# A nanobody against a DUF6362 domain protein

The surface covered by this nanobody was largely helical, with exposed hydrophobic side chains lying among charged ones and some loop residues alongside. It belonged to a DUF6362 domain-containing protein from the methanotrophic gill symbiont of Bathymodiolus platifrons. All the structures and outcomes described here were predicted by computer, and none was measured.

Target sequence: MSWTEKMVAERFEACVKTLRKLPAVRMGGYVSAWPDIVYTPKEINRQEPKPIRFTALPDEITRMEETLTWIHWVNEAERHLIWLRAYRVPWRVVARKTGVPRTSAQRYWEEALRKIARCLEAERNAA

Starting nanobody: QVQLQESGGGLVQAGGSLRLSCAASGNPLDLLLLGWYRQAPGKEREFVAAIALLGTTTYADSVKGRFTISRDNAKNTVYLQMNSLKPEDTAVYYCASIITDYWGQGTQVTVSS

The predicted pose of the binder on its target:
Amino acid sequence: MSWTEKMVAERFEACVKTLRKLPAVRMGGYVSAWPDIVYTPKEINRQEPKPIRFTALPDEITRMEETLTWIHWVNEAERHLIWLRAYRVPWRVVARKTGVPRTSAQRYWEEALRKIARCLEAERNAA
Amino acid sequence: QVQLQESGGGLVQAGGSLRLSCAASGNPLDLLLLGWYRQAPGKEREFVAAIALLGTTTYADSVKGRFTISRDNAKNTVYLQMNSLKPEDTAVYYCASIITDYWGQGTQVTVSS
């Protein structure tokens, strides 16, 4: 089974979900510690803490940390797009916040995911 | 506001060892993925190694088996143990907060033949 762009994107979405369960990130309202343009009003409202929060499972933390290490394969602008989409920021908002036309932002995002997928395949084949 | 301060660079003979340290401070997000990049004269900065908060690591192929990254969360310090050094390892080594794209000032490592 080869790594695909979709699989990479899904892992970053899962990474964000696990990150939000970490006490340090949640206790400080600290989705805001991400780049300012990552957060929409809707996403921010959904992140407001509830009285009881579940601890991330060990396997979730392991997968999150593995996914975090992948970002060294892409540059700062590519990381920014990956994080925005991992938070499910709509493409119209991504374009507005980055100043990049919607079609170009989608293309650059896909290219960044493809780069990560190729690096993951290269690592798997060398093992 | 992340702060990164590298130390431990110097001159060493080929085959020798050095241990770099990086004292890190900042918001919890700044500390989730710490690592090292290096830049040799006339070359682009390249990735060396990274370590996540709970110990997950990744290494560039060129250093696997020779370099070991570790961290001490009580001290917020990241270490790069560099063994079997080669002249090709000569570079300025930068500590980095990789998620937030922040780098320290760098420390020079020179490996003589």
């Amino acid at each position: 089974m080869s790594w695909t762009e979709k699989m990479v994107a899904e892992r970053f979405e899962a990474c964000v979900k696990t990150l939000r369960k970490l006490p340090a990130v949640r206790m400080g309202g600290y989705v805001s510690a991400w780049p300012d343009i990552v957060y929409t009003p809707k996403e921010i409202n959904r992140q407001e803490p509830k009285p009881i929060r579940f601890t991330a499972l060990p396997d979730e933390i392991t997968r999150m940390e593995e996914t975090l290490t992948w970002i060294h394969w892409v540059n700062e602008a590519e990381r920014h797009l990956i994080w925005l989409r991992a938070y499910r920021v709509p493409w119209r908002v991504v374009a507005r916040k980055t100043g990049v036309p919607r079609t170009s932002a989608q293309r650059y995002w896909e290219e960044a995911l493809r780069k990560i997928a190729r690096c993951l395949e290269a690592e798997r084949n060398a093992a | 506001q992340v702060q990164l301060q590298e130390s431990g660079g110097g001159l060493v003979q080929a085959g020798g060892s050095l241990r770099l340290s990086c004292a890190a401070s900042g918001n919890p997000l700044d500390l989730l993925l710490l690592g090292w990049y290096r830049q040799a004269p006339g070359k682009e900065r390249e990735f060396v190694a990274a370590i996540a908060l709970l110990g997950t690591t990744t290494y560039a192929d060129s250093v696997k088996g020779r370099f070991t990254i570790s961290r001490d969360n009580a001290k917020n310090t990241v270490y790069l143990q560099m063994n079997s050094l080669k002249p090709e390892d000569t570079a300025v080594y930068y500590c980095a907060s990789i998620i937030t794209d922040y780098w320290g000032q760098g420390t020079q490592v020179t490996v003589s033949s």

Residues are numbered sequentially along each chain, with no antibody numbering scheme. At the start, the binder's CDR2 lay against target I61 and E65, while CDR3 met target W34, L68, I71, E76 and R79. CDR1 reached target A24, A33, W34, T69 and I71. From the framework, binder Y37 hydrogen-bonded to target R79, and binder F47 rested on target H72.

A script chose the substitutions, all of them in the binder. Each trial was built on and compared with the parent sequence, meaning the best design up to that point.

## The CDR loops along the target's helices

Trial 1 introduced P28R/I98L/I99L, and the modelled interface improved. In CDR1, R28 exchanged proline's contact with target A24 for a hydrogen bond to the backbone of target P23. In CDR3, L98 kept its backbone hydrogen bond to target R79 but left I71, while L99 held target L68 and I71 and traded W34 for W83. Binder L29 also lost target W34. Leucine branches farther from the backbone than isoleucine and may have fitted better, but no single substitution could be credited. All three entered the parent sequence.

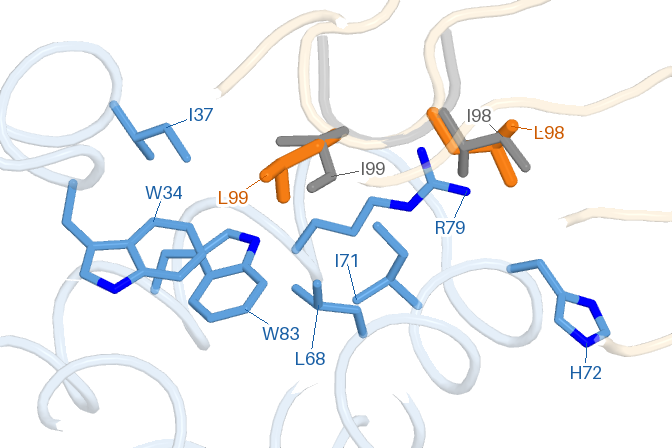
I98L and I99L near target L68, I71, R79 and W83, with old side chains in gray, new ones in orange and target residues in blue. Dashes in these pictures mark polar contacts in a single prediction; the text counts only contacts that most of the models share.

With N27I/L33F/T56S in trial 2, the modelled interface deteriorated sharply, and the binder could not be placed reliably. In the parent, N27 had only grazed target R26, L33 had covered target L68, T69 and I71, and T56 had hydrogen-bonded to target E65. A rigid ring at 33 may have crowded the helix, though the cause was not isolated.

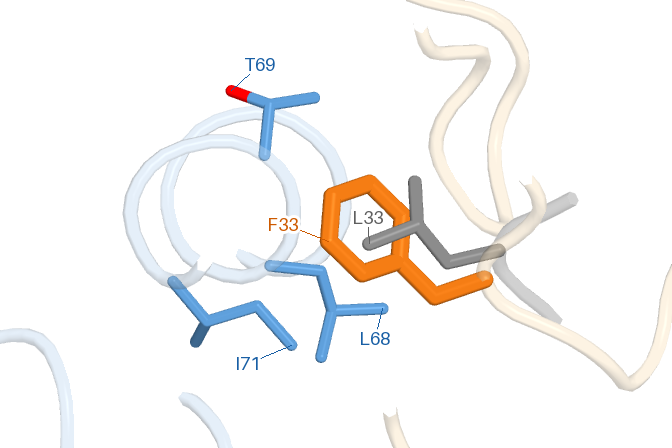
L33F overlaid on the parent's pose, beside target L68, T69 and I71.

Trial 3 tested R28S/L98I, and the modelled interface deteriorated. The short serine lost the hydrogen bond to target P23 and only brushed A24 and V25. I98 regained target I71 and kept its backbone bond to R79, but this did not make the pair as good as the parent.

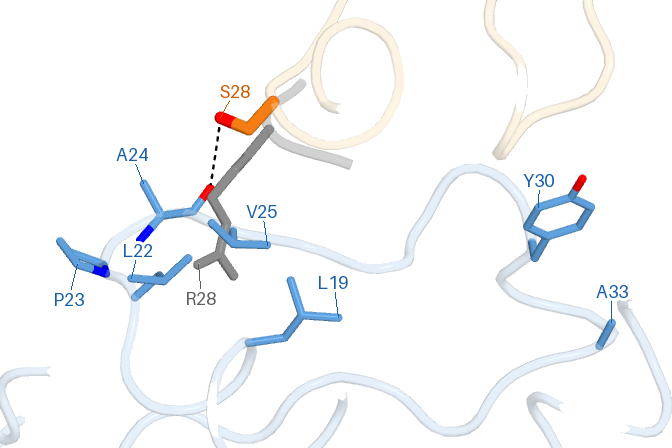
R28S near target P23, A24 and V25.

N27K/L54S/L99A, in trial 4, caused a large deterioration in the modelled interface and left no dependable pose. Binder L54 had lain against target I61 and E65, and binder L99 against target L68, I71 and W83. Shrinking both leucines probably removed too much nonpolar surface, although the lysine at the peripheral position 27 may also have contributed.

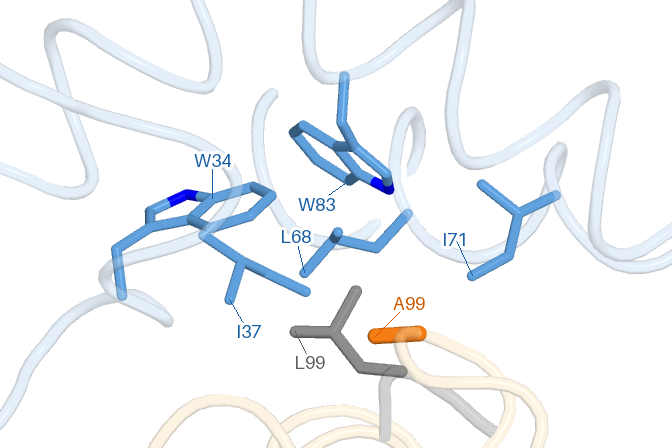
L99A facing target L68, I71 and W83.

Trial 5 made the single substitution L98Q, and the modelled interface deteriorated badly. The backbone hydrogen bond to target R79 disappeared, and glutamine made only faint contact with target I71, H72 and R79. Since glutamine has the same backbone as leucine, a nonpolar side chain seemed to be needed to seat this part of CDR3.

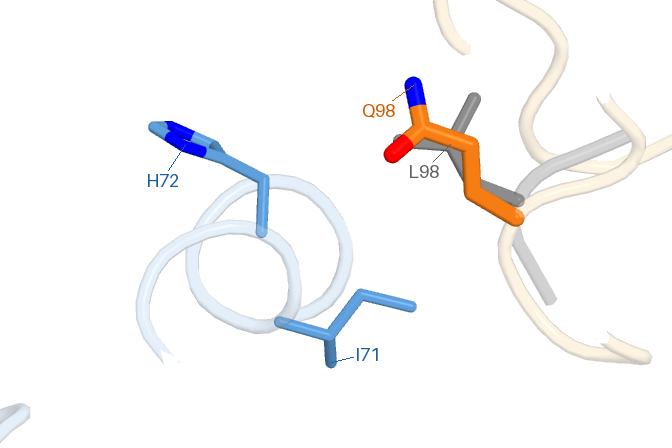
L98Q beside target I71 and H72.

## CDR1 and CDR2

After L31I/L32Y/L54V in trial 6, the modelled interface was essentially unchanged, so the parent sequence stayed. Position 31 had no stable contact with either side chain, and V54 preserved leucine's contacts with target I61 and E65. Where L32 had skimmed target L19 and L68, Y32 lay against M64, E65 and L68 and hydrogen-bonded to E65. Binder L29 gained target W34 and binder G55 gained a backbone bond to target E65, but binder L99 lost target W83. The added contacts brought no net benefit.

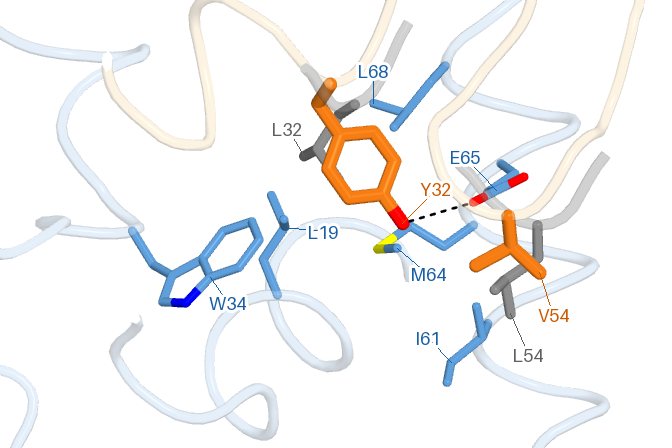
L32Y and L54V near target I61, M64, E65 and L68.

Trial 7 tried L29W alone, and the modelled interface improved. Leucine had touched target A33, whereas tryptophan settled against target P35 and W83 as the binder shifted its pose. The broad indole ring is well suited to proline and aromatic partners, and it plausibly reached surface that leucine could not. W29 joined the parent sequence.

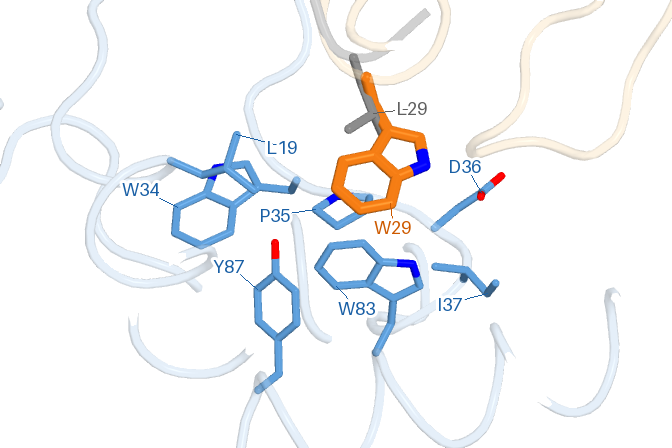
L29W among target W34, P35 and W83.

The modelled interface deteriorated with W29F/T58V in trial 8. The smaller ring at 29 met target W34 in place of P35 and W83. In CDR2, V58 touched target T69 and H72 but had no hydroxyl to keep threonine's hydrogen bond to H72. Either loss could have been responsible.

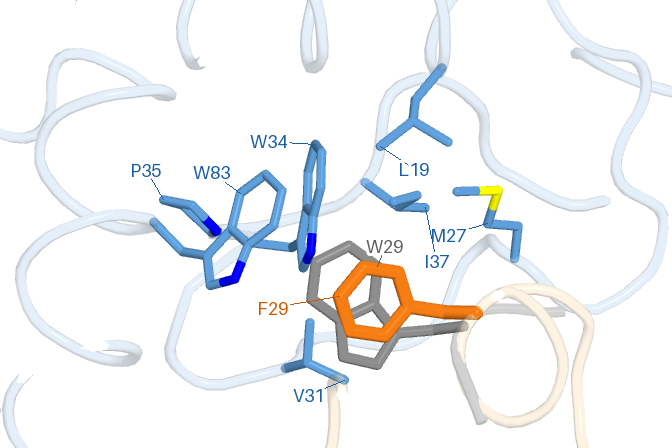
W29F near target W34, P35 and W83.

Trial 9 combined L54F/D101Y, and the modelled interface improved, again with a shift in pose. F54 kept target I61 and the backbone bond to E65, and its larger side chain also reached target L22. In CDR3, D101 had formed a salt bridge with target R79 while sitting close to the like charge of target E76. Neutral Y101 lay against both. Wider hydrophobic coverage and relief from repulsion were both plausible explanations, and the two substitutions were carried forward together.

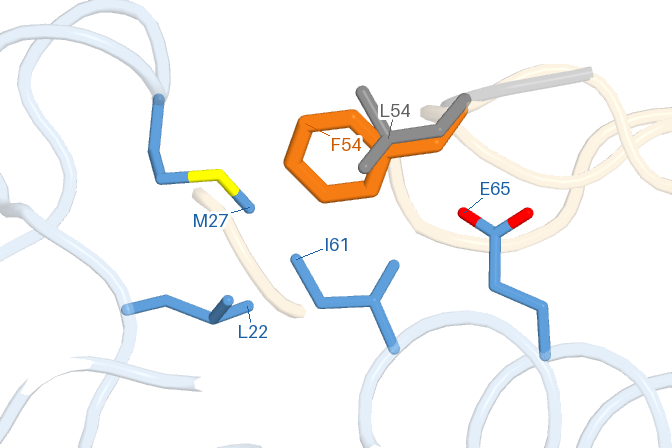
L54F beside target L22, M27, I61 and E65.

G26Y followed in trial 10, and the modelled interface deteriorated severely. Glycine had made no lasting target contact, and tyrosine only brushed target G29 and Y30. Elsewhere, binder W29 lost target W83 and binder G55 lost its backbone bond to target E65. Glycine permits backbone angles that other residues resist, so it may have supported the shape of CDR1.

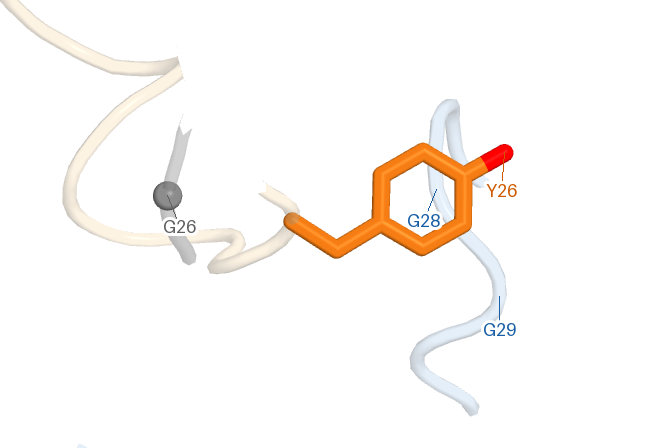
G26Y near target G28 and G29.

## The patch around target L68 and I71

In trial 11, L33Y/L98R/L99I led to a steep deterioration in the modelled interface, with no trustworthy pose. The parent's leucines had together covered target L68, T69, I71, H72 and W83. Isoleucine at 99 had been compatible with the starting pose, making the bulky tyrosine and the positive charge near target R79 the likelier culprits.

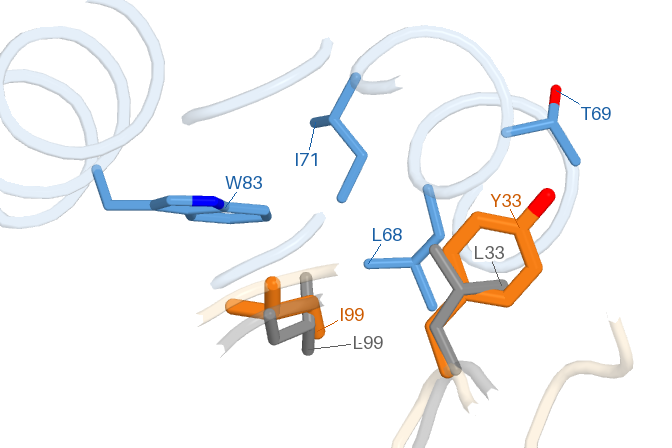
L33Y and L99I facing target L68, T69, I71 and W83.

Trial 12 tested L99R by itself, and the modelled interface deteriorated greatly. Leucine had nestled among target L68, I71 and W83, while arginine only skimmed I71, R79 and W83. Binder L33 also lost target L68, and new contacts from binder R28 to target S32 and W34 did not compensate. A charge was probably hard to accommodate in this hydrophobic patch.

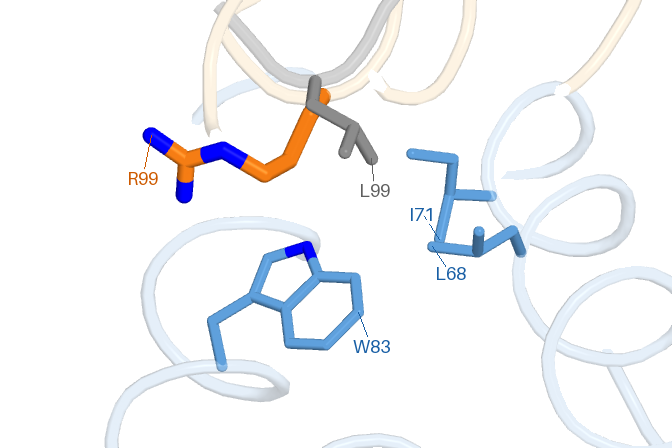
L99R beside target L68, I71 and W83.

With R28L/L99W in trial 13, the modelled interface deteriorated. R28 had by then only glancing contacts with target L19, Y30 and V31, and L28 rested on target V25. W99 kept leucine's partners, added target F12 and hydrogen-bonded to the backbone of target L68, which binder L32 now touched in place of binder L33. These richer contacts did not explain the decline, and either substitution might have caused it.

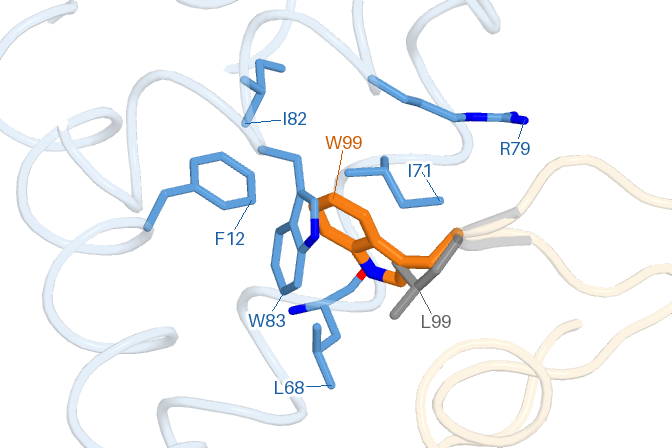
L99W among target F12, L68, I71 and W83.

Trial 14 paired L33F/G55S, and the modelled interface deteriorated by a wide margin. F33 touched the same target residues as leucine, namely L68, T69 and I71. S55 lost glycine's backbone hydrogen bond to target E65, and binder T56 lost target E66. Serine may have distorted the CDR2 turn, but every variant with an aromatic at 33 had fared badly, so the blame remained uncertain.

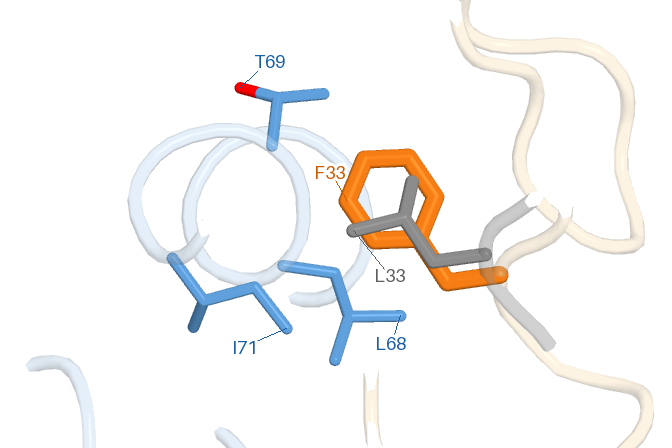
L33F against target L68, T69 and I71.

## From CDR1 to the contacts at target E65

N27L/W29R/L32P made up trial 15, in which the modelled interface deteriorated drastically. Position 27 stayed clear of the target, R29 lost tryptophan's contact with target W83, and P32 met target Y30 and A33 instead of L19. As the pose moved, binder T100 reached target A33 and binder Y101 bonded to the backbone of target E76. However, binder Y37 lost its bond to target R79, and binder F54 left target L22. Removing the indole and constraining the loop with proline could each have unsettled CDR1.

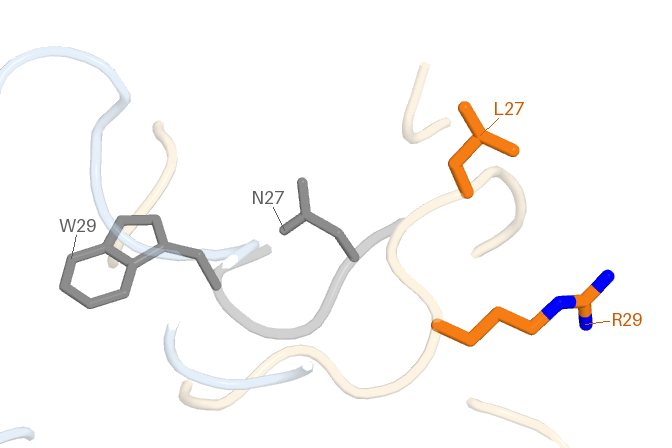
W29R and N27L, with the earlier binder overlaid on the new pose and no target residue near enough to draw.

Trial 16 made T56A, and the modelled interface stayed about the same, so the parent sequence was retained. Alanine gave up the side-chain hydrogen bond to target E65 and the contact with E66, and binder L33 lost target L68. A56 still touched target E65 and bonded to it through the backbone, suggesting that the threonine hydroxyl was dispensable.

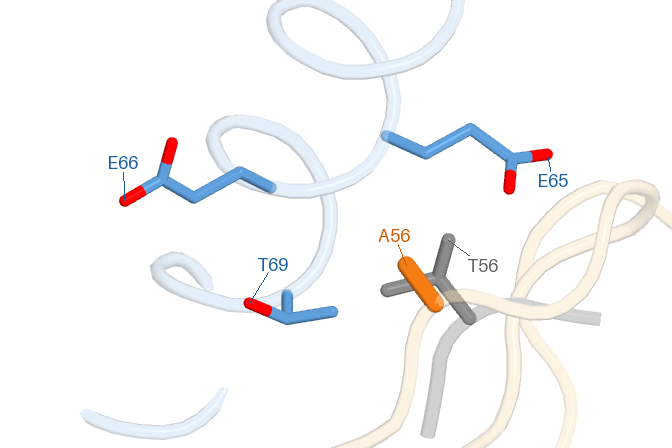
T56A near target E65, E66 and T69.

## What the predictions favor

The best design came from trial 9 and carried P28R/L29W/L54F/I98L/I99L/D101Y. Its modelled interface was greatly improved over the start and was predicted with confidence.

Final nanobody: QVQLQESGGGLVQAGGSLRLSCAASGNRWDLLLLGWYRQAPGKEREFVAAIALFGTTTYADSVKGRFTISRDNAKNTVYLQMNSLKPEDTAVYYCASLLTYYWGQGTQVTVSS

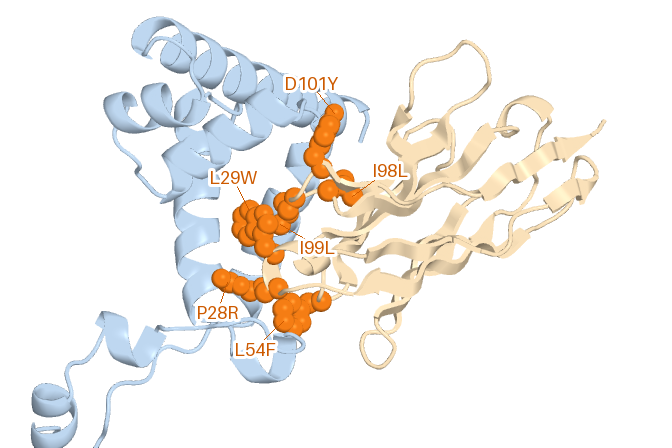
The final complex, with the target in pale blue, the binder in pale orange and the side chains changed from the start as orange spheres.

The predictions favored nonpolar coverage of target L68, T69, I71, H72 and W83, supplied by binder leucines 33, 98 and 99, with binder W29 also against target W83. The clearest evidence came from single substitutions: tryptophan outperformed leucine at 29, whereas glutamine at 98 and arginine at 99 were very costly.

At target E65, the favored design used backbone hydrogen bonds from binder residues 53 to 56, with hydrophobic F54 covering target L22 and I61. Target R79 took hydrogen bonds from binder Y37 and the backbone of binder L98, while neutral binder Y101 lay against target E76 and R79. That tyrosine, like F54 and R28, was only ever introduced alongside other substitutions.

The predictions argued against polar or charged side chains in the hydrophobic patch and against bulk at binder G26. Aromatics at binder position 33 and serine at 55 also looked risky, though neither was tested alone.